Mutants of a nanobody against a bacterial rhodanese domain-containing protein

The target is a rhodanese domain-containing protein from bacteria, or possibly one domain of it: MTKKISPDELAELIDNAQNFVLIDTLPRTAYDEGHLPGAISIVSDEILIRAPREVPDRGKMIVVYCASAVCQRAGLAAERLESLGYTNVLHYVDGKRGWLDSGRELEAS

The starting nanobody, numbered sequentially rather than by an antibody scheme: EVQLLESGGGEVQPGGSLRLSCAASGFTVSTNNVHWYRQAPGKQREWVSTILRSGLTLYASSVKGRFTISRDNAKNTLYLQMSSLRAEDTAVYYCAKIIRARYYKPILVYWGQGTLVTVKP

Predicted structure:
Amino acid sequence: MTKKISPDELAELIDNAQNFVLIDTLPRTAYDEGHLPGAISIVSDEILIRAPREVPDRGKMIVVYCASAVCQRAGLAAERLESLGYTNVLHYVDGKRGWLDSGRELEAS
Amino acid sequence: EVQLLESGGGEVQPGGSLRLSCAASGFTVSTNNVHWYRQAPGKQREWVSTILRSGLTLYASSVKGRFTISRDNAKNTLYLQMSSLRAEDTAVYYCAKIIRARYYKPILVYWGQGTLVTVKP
């Protein structure tokens, strides 16, 4: 089971200057409309192809998220990353909705 | 004044275990994010482990499954239980409290003096 984190825990990772990659797993159009600070865009469908190129270090801490707690894309992305041998994957379950509900803001492209 | 004092370092054989301690004063470890870093000879200081104030524990991939971070609220002390030690774990280990302002470039960090761990080849 991929370790899950809360909005507050993710904010603490960002504030602690932790060296990790934050992946928005929604389609690019949704990413452009709003994404968490510093997130890169890799849609869940393309994780198997793009992750090895964009995050070549399999030990890198990676946090994945999508729109909300009911969005399935992030869980699928986490499974796919783990199948590729990424050993340090976290799932931010509450997604963009949870981030906004916690009083935080999104970035836009 | 924030102070951090590491102890518990020493020499061990490969495969051995050690427990490091970090006595903290000037802040409460249970309500803050606290970290372990290490610095091997000739290398830059690197992150090892973090315990967030929520209790969430995180580890660098090189130590995951071998090291365990914990805290004792009554003693205001951070711990690092190290097992299955390897020669590459030889380093000075530091505990740290990181202060980050969203609008500042340099990160303000309080460090301990460090404790040396030597894993014999």

Every structure and every change in binding described here is computed, and none is measured.

1. Problem: With the starting nanobody as the reference, what does L56H in CDR2 do? Solution: The mutant is predicted to bind far more weakly. Leu56 rests against the target's Lys3, Ile5 and Glu9, whereas the histidine mutant cannot be placed reliably on the target. Isoleucine and the carbon stems of lysine and glutamate offer a greasy surface, which probably suits leucine better than a polar ring.

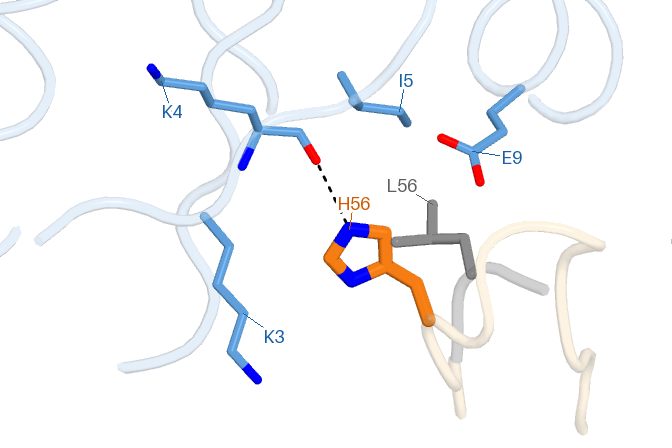
L56H is shown by target Lys3, Lys4, Ile5 and Glu9, with the old side chain gray, the new one orange and target residues blue. Only one of the repeated predictions is pictured each time, with dashes for its possible hydrogen bonds; the discussion ignores those that don't recur across predictions.

2. Problem: How does L52N, also in CDR2, compare with the reference? Solution: The predicted effect is strongly negative. Leu52 lies against the target's Glu9, and with asparagine no dependable binding arrangement emerges. The two side chains are similar in size, so the likely cost is the exchange of a well-fitted hydrocarbon for an amide that needs hydrogen-bond partners.

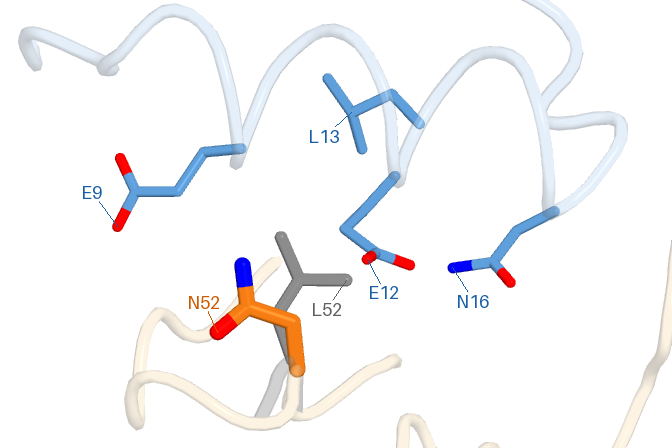
L52N is overlaid on the reference pose near target Glu9, Glu12, Leu13 and Asn16.

3. Problem: What follows from the CDR3 pair R100D/I107W? Solution: This is a much poorer predicted binder. In the reference, Arg100 leans on the target's Asp15 and Ile107 has no lasting contact; the mutant's position on the target is uncertain. An aspartate could repel Asp15, but the bulky tryptophan might also disturb the loop, and the two effects cannot be separated.

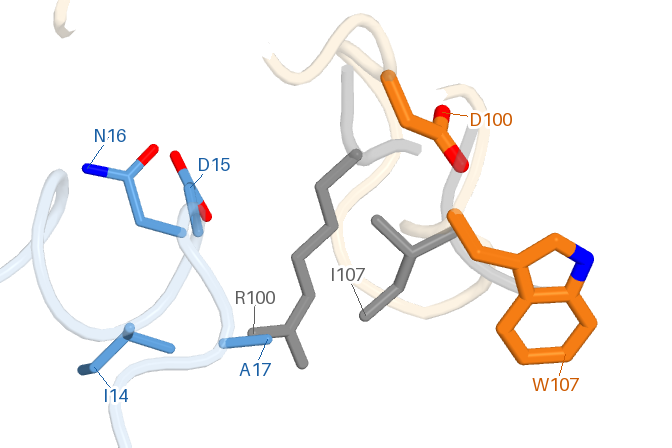
R100D/I107W is overlaid on the reference pose near target Ile14, Asp15, Asn16 and Ala17.

4. Problem: What happens when Y59F removes a hydroxyl from CDR2? Solution: The modelled interaction stays about the same, and the reference is kept. Tyrosine and phenylalanine both hydrogen-bond to the target's Asn88 through their backbone, so the hydroxyl appears dispensable.

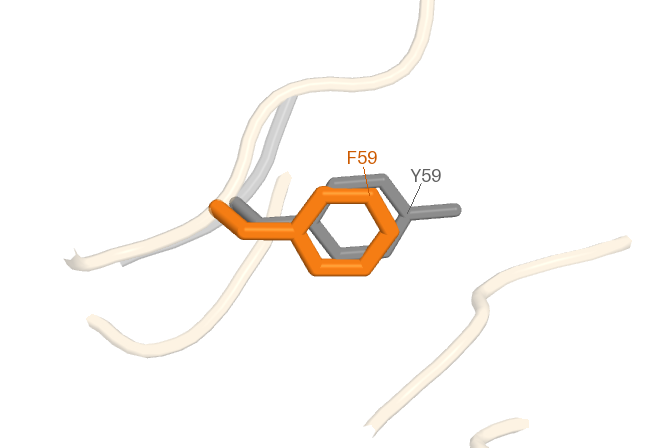
Y59F is shown with no target residue near enough to draw.

5. Problem: And what of Y59Q at the same position? Solution: The mutant is expected to be a weaker binder. Glutamine could in principle make Tyr59's backbone bond to target Asn88, yet the complex is no longer modelled with confidence. The contacts do not explain this; perhaps an aromatic ring supports the nanobody's own fold here.

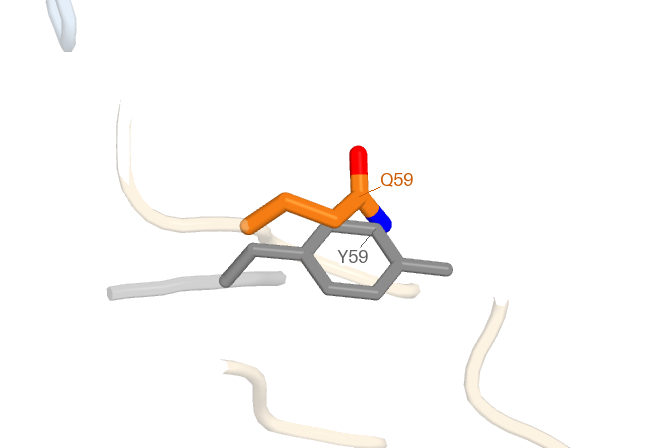
Y59Q is shown with no target residue in drawing range.

6. Problem: How does CDR2 respond to L56Y? Solution: The modelled interaction gets much weaker. Leucine's fit against target Lys3, Ile5 and Glu9 gives way to an uncertain placement of the nanobody. Taken with the histidine mutant, this suggests that the site accepts a branched aliphatic side chain more readily than a flat, rigid ring.

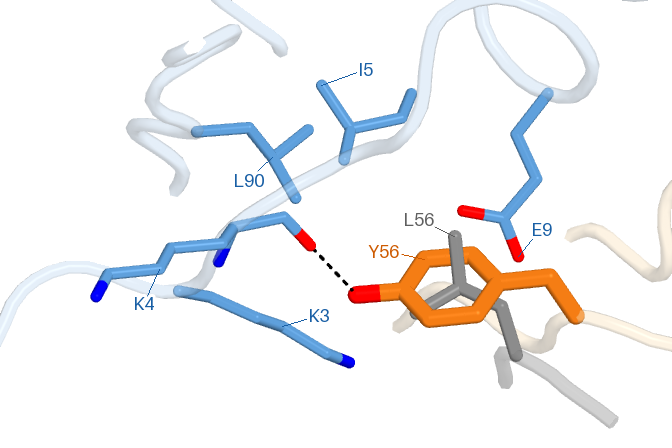
L56Y appears beside target Lys3, Lys4, Ile5, Glu9 and Leu90.

7. Problem: What does T57E, which adds a negative charge to CDR2, do? Solution: Predicted binding is essentially unchanged, so Thr57 stays. Both residues hydrogen-bond to the target's Lys3 through their backbone, and the glutamate gains no salt bridge with that lysine.

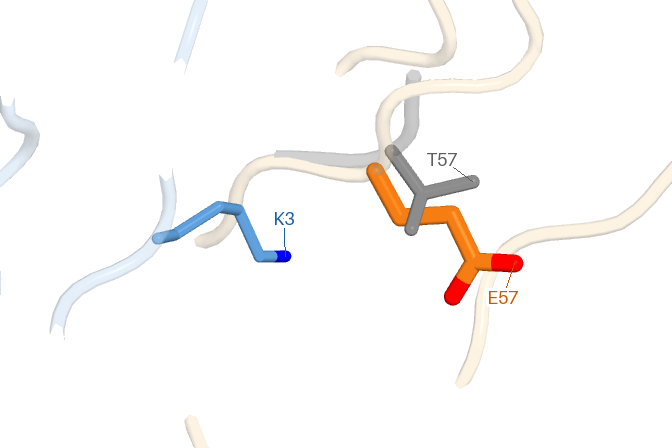
T57E appears beside target Lys3.

8. Problem: What comes of I98L, a swap of isomers in CDR3? Solution: The mutant is expected to be a far weaker binder. Ile98 only grazes the target's Asn16, yet the leucine mutant has no trustworthy bound structure. So faint a contact cannot account for the loss, though isoleucine's branching next to the backbone may help shape the loop.

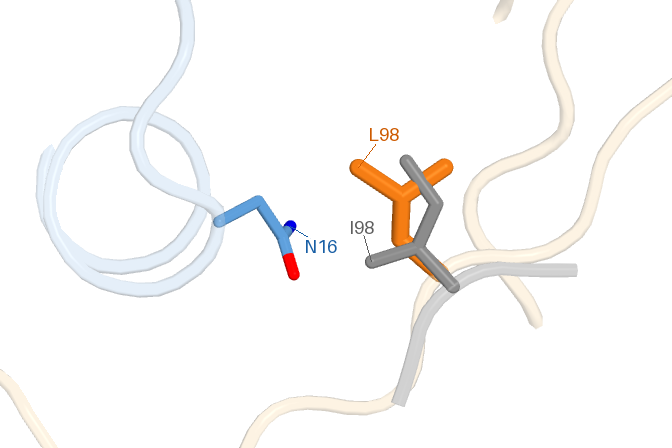
I98L appears beside target Asn16.

9. Problem: How does R53T/I99T, spanning CDR2 and CDR3, fare? Solution: It is predicted to bind more tightly and becomes the reference. Arg53 forms a salt bridge with the target's Glu12; Thr53 keeps the packing against that residue and instead hydrogen-bonds to it through both backbone and side chain. Position 99 has no stable contact before or after. Elsewhere, the nanobody's Ser61 gains hydrogen bonds to target Thr87 and the Gly59 backbone, and its Ile107 meets target Ala17. A short polar residue may let CDR2 sit closer, but neither mutation is tested alone, so the credit belongs to the pair.

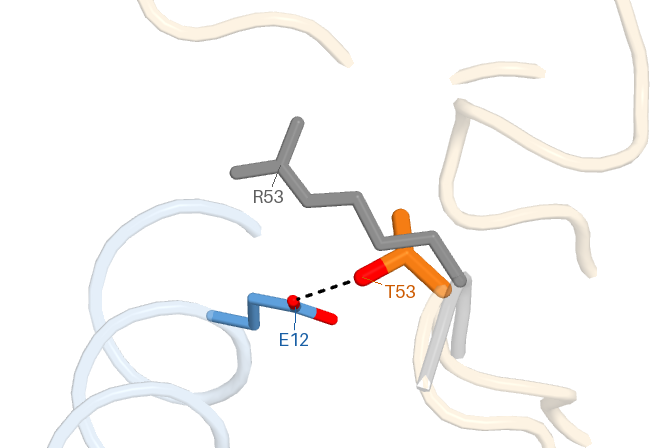
R53T appears beside target Glu12.

10. Problem: What does L52V do to CDR2 of this reference? Solution: It makes a far poorer predicted binder. Leu52 now touches the target's Glu9, Glu12 and Leu13, while the valine mutant finds no convincing position. Valine is also hydrophobic but shorter, which suggests that reach and shape matter along this target helix as well as greasiness.

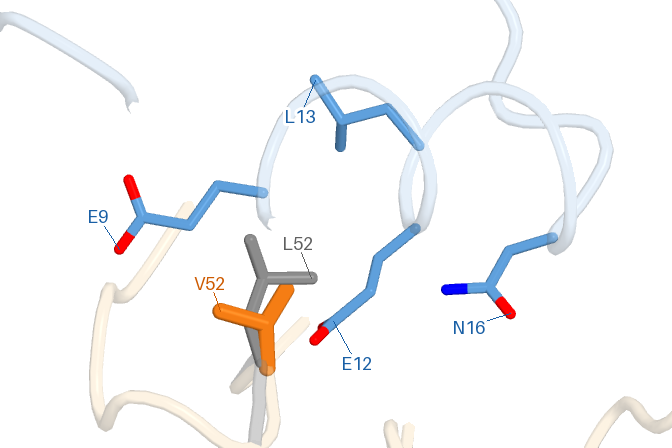
L52V is overlaid on the reference pose near target Glu9, Glu12, Leu13 and Asn16.

11. Problem: What if L52Y puts a larger residue there? Solution: The predicted effect is negative, and Leu52 stays. Tyr52 still contacts target Glu9 and Glu12 and adds a hydrogen bond to the Glu9 backbone, but it loses Leu13 and the nanobody shifts. Its Asn33 gains a hydrogen bond to target Glu12, and its Lys64 settles against target Asn88. However, Asn33 gives up its bond and packing with target Asn16, and nanobody Thr50 its bond to target Gln18. The ring seems to fit only at the expense of the surrounding interface.

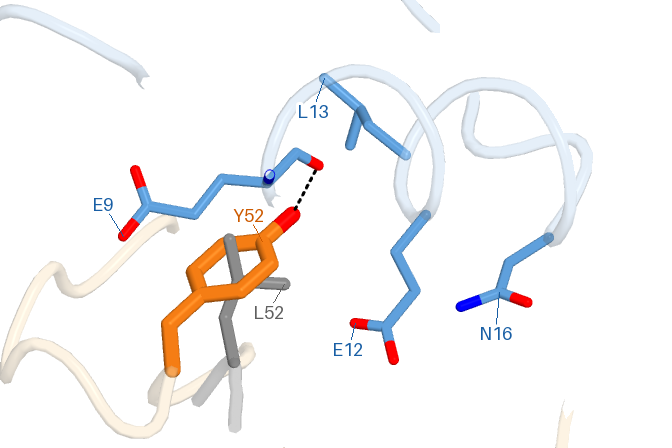
L52Y appears beside target Glu9, Glu12, Leu13 and Asn16.

12. Problem: What is the effect of R102G in CDR3? Solution: The modelled interaction gets stronger, and this mutant is the new reference. Arg102 has no consistent partner, while Gly102 brushes the target's Ile14 and Asp15. The neighbouring Tyr103 now lies against target Ile14 and Pro37, and nanobody Asn33 gains a hydrogen bond to target Glu12. Glycine's backbone freedom plausibly lets the loop bring the tyrosine onto that hydrophobic patch.

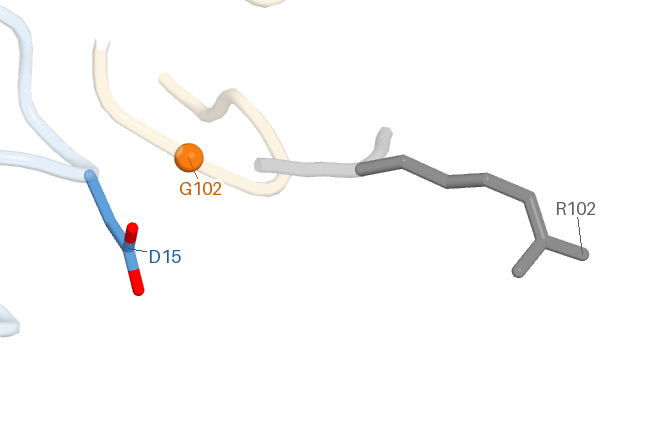
R102G is shown near target Asp15, with the previous binder overlaid on the new pose.

13. Problem: How does N33A in CDR1 compare? Solution: The mutant is expected to be a stronger binder, and the mutation is carried forward. Asn33 touches and hydrogen-bonds to both Glu12 and Asn16 of the target. Ala33 sits against Glu12 and bonds to it through the backbone, while the nanobody's His35 takes up a hydrogen bond to Asn16. The smaller residue probably allows a snugger fit while both target residues keep a partner.

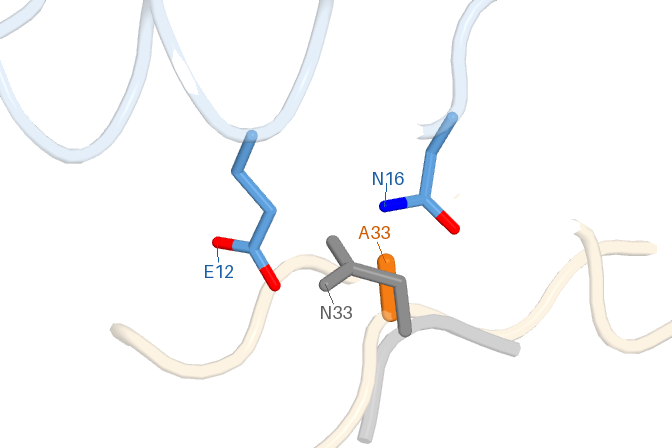
N33A appears beside target Glu12 and Asn16.

14. Problem: What does A33D do at that same position? Solution: The mutant is predicted to bind much more weakly. Alanine's close contact with target Glu12 is replaced by a complex too uncertain to interpret. Aspartate would restore bulk and bring a negative charge next to that glutamate, so crowding and repulsion are likely causes.

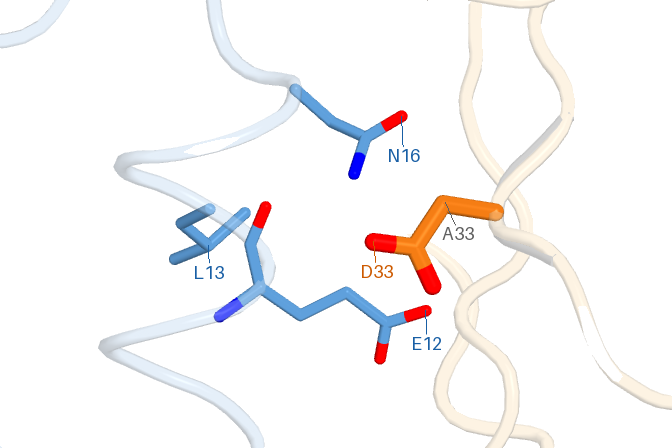
A33D is overlaid on the reference pose near target Glu12, Leu13 and Asn16.

15. Problem: What results from T57V in CDR2? Solution: The predicted effect is roughly neutral, and threonine is retained. Valine keeps the backbone hydrogen bond to target Lys3. With polar, charged and hydrophobic residues faring alike, this position seems to contribute mainly through its backbone.

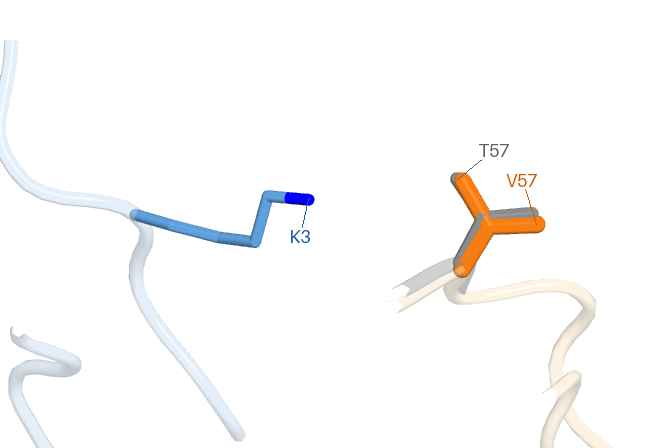
T57V appears beside target Lys3.

16. Problem: How does H35L in CDR1 fare? Solution: It is predicted to bind about as tightly as the reference, which keeps His35. Leucine preserves the packing against target Asn16 but cannot hydrogen-bond to it, and nanobody Ala33 loses its backbone bond to target Glu12. The contacts do not show why these losses cost so little; packing may be enough here.

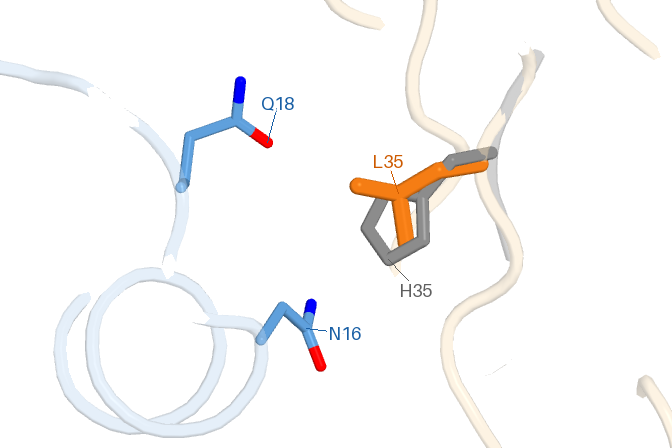
H35L appears beside target Asn16 and Gln18.

The best design of the series carries N33A/R53T/I99T/R102G, has a confidently modelled interface, and is a far better predicted binder than the start: EVQLLESGGGEVQPGGSLRLSCAASGFTVSTNAVHWYRQAPGKQREWVSTILTSGLTLYASSVKGRFTISRDNAKNTLYLQMSSLRAEDTAVYYCAKITRAGYYKPILVYWGQGTLVTVKP

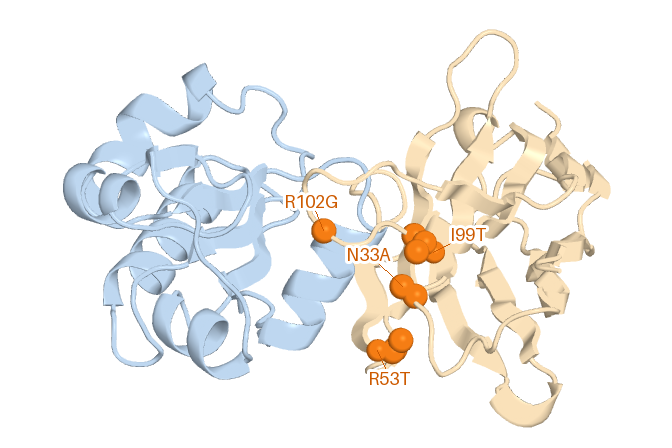
The whole final complex is shown with the target pale blue, the nanobody pale orange and side chains that differ from the start as orange spheres.

What, then, does this target want from a binder? The predictions favor a CDR2 closely fitted to the target helix bearing Glu9, Glu12 and Leu13, with leucine at nanobody positions 52 and 56. In the best design, the small hydroxyl residues Thr53 and Ser54 hydrogen-bond to the two glutamates. Position 33 does best with small, uncharged alanine, while position 35 accepts histidine or leucine against target Asn16. Positions 57 and 59 bond through their backbones: the first tolerates varied side chains, but the second appears to need an aromatic ring.

In CDR3, the predictions favor keeping Ile98 and placing glycine at 102, with Tyr103 against target Ile14, Pro37 and Gly38. Nanobody Arg100 bonds to the backbone of target Ile14 and Asp15, and nanobody Tyr104 to target Glu107. The nanobody's Trp47 and Leu58 cover target Met61, and its Ser61 and Lys64 bond to nearby target loops, though no mutant tests these four.

The changes to avoid, by these predictions, are rings at 56, polar, shorter or bulkier replacements at 52, glutamine at 59, leucine at 98, and a negative charge facing target Glu12 or, less certainly, Asp15.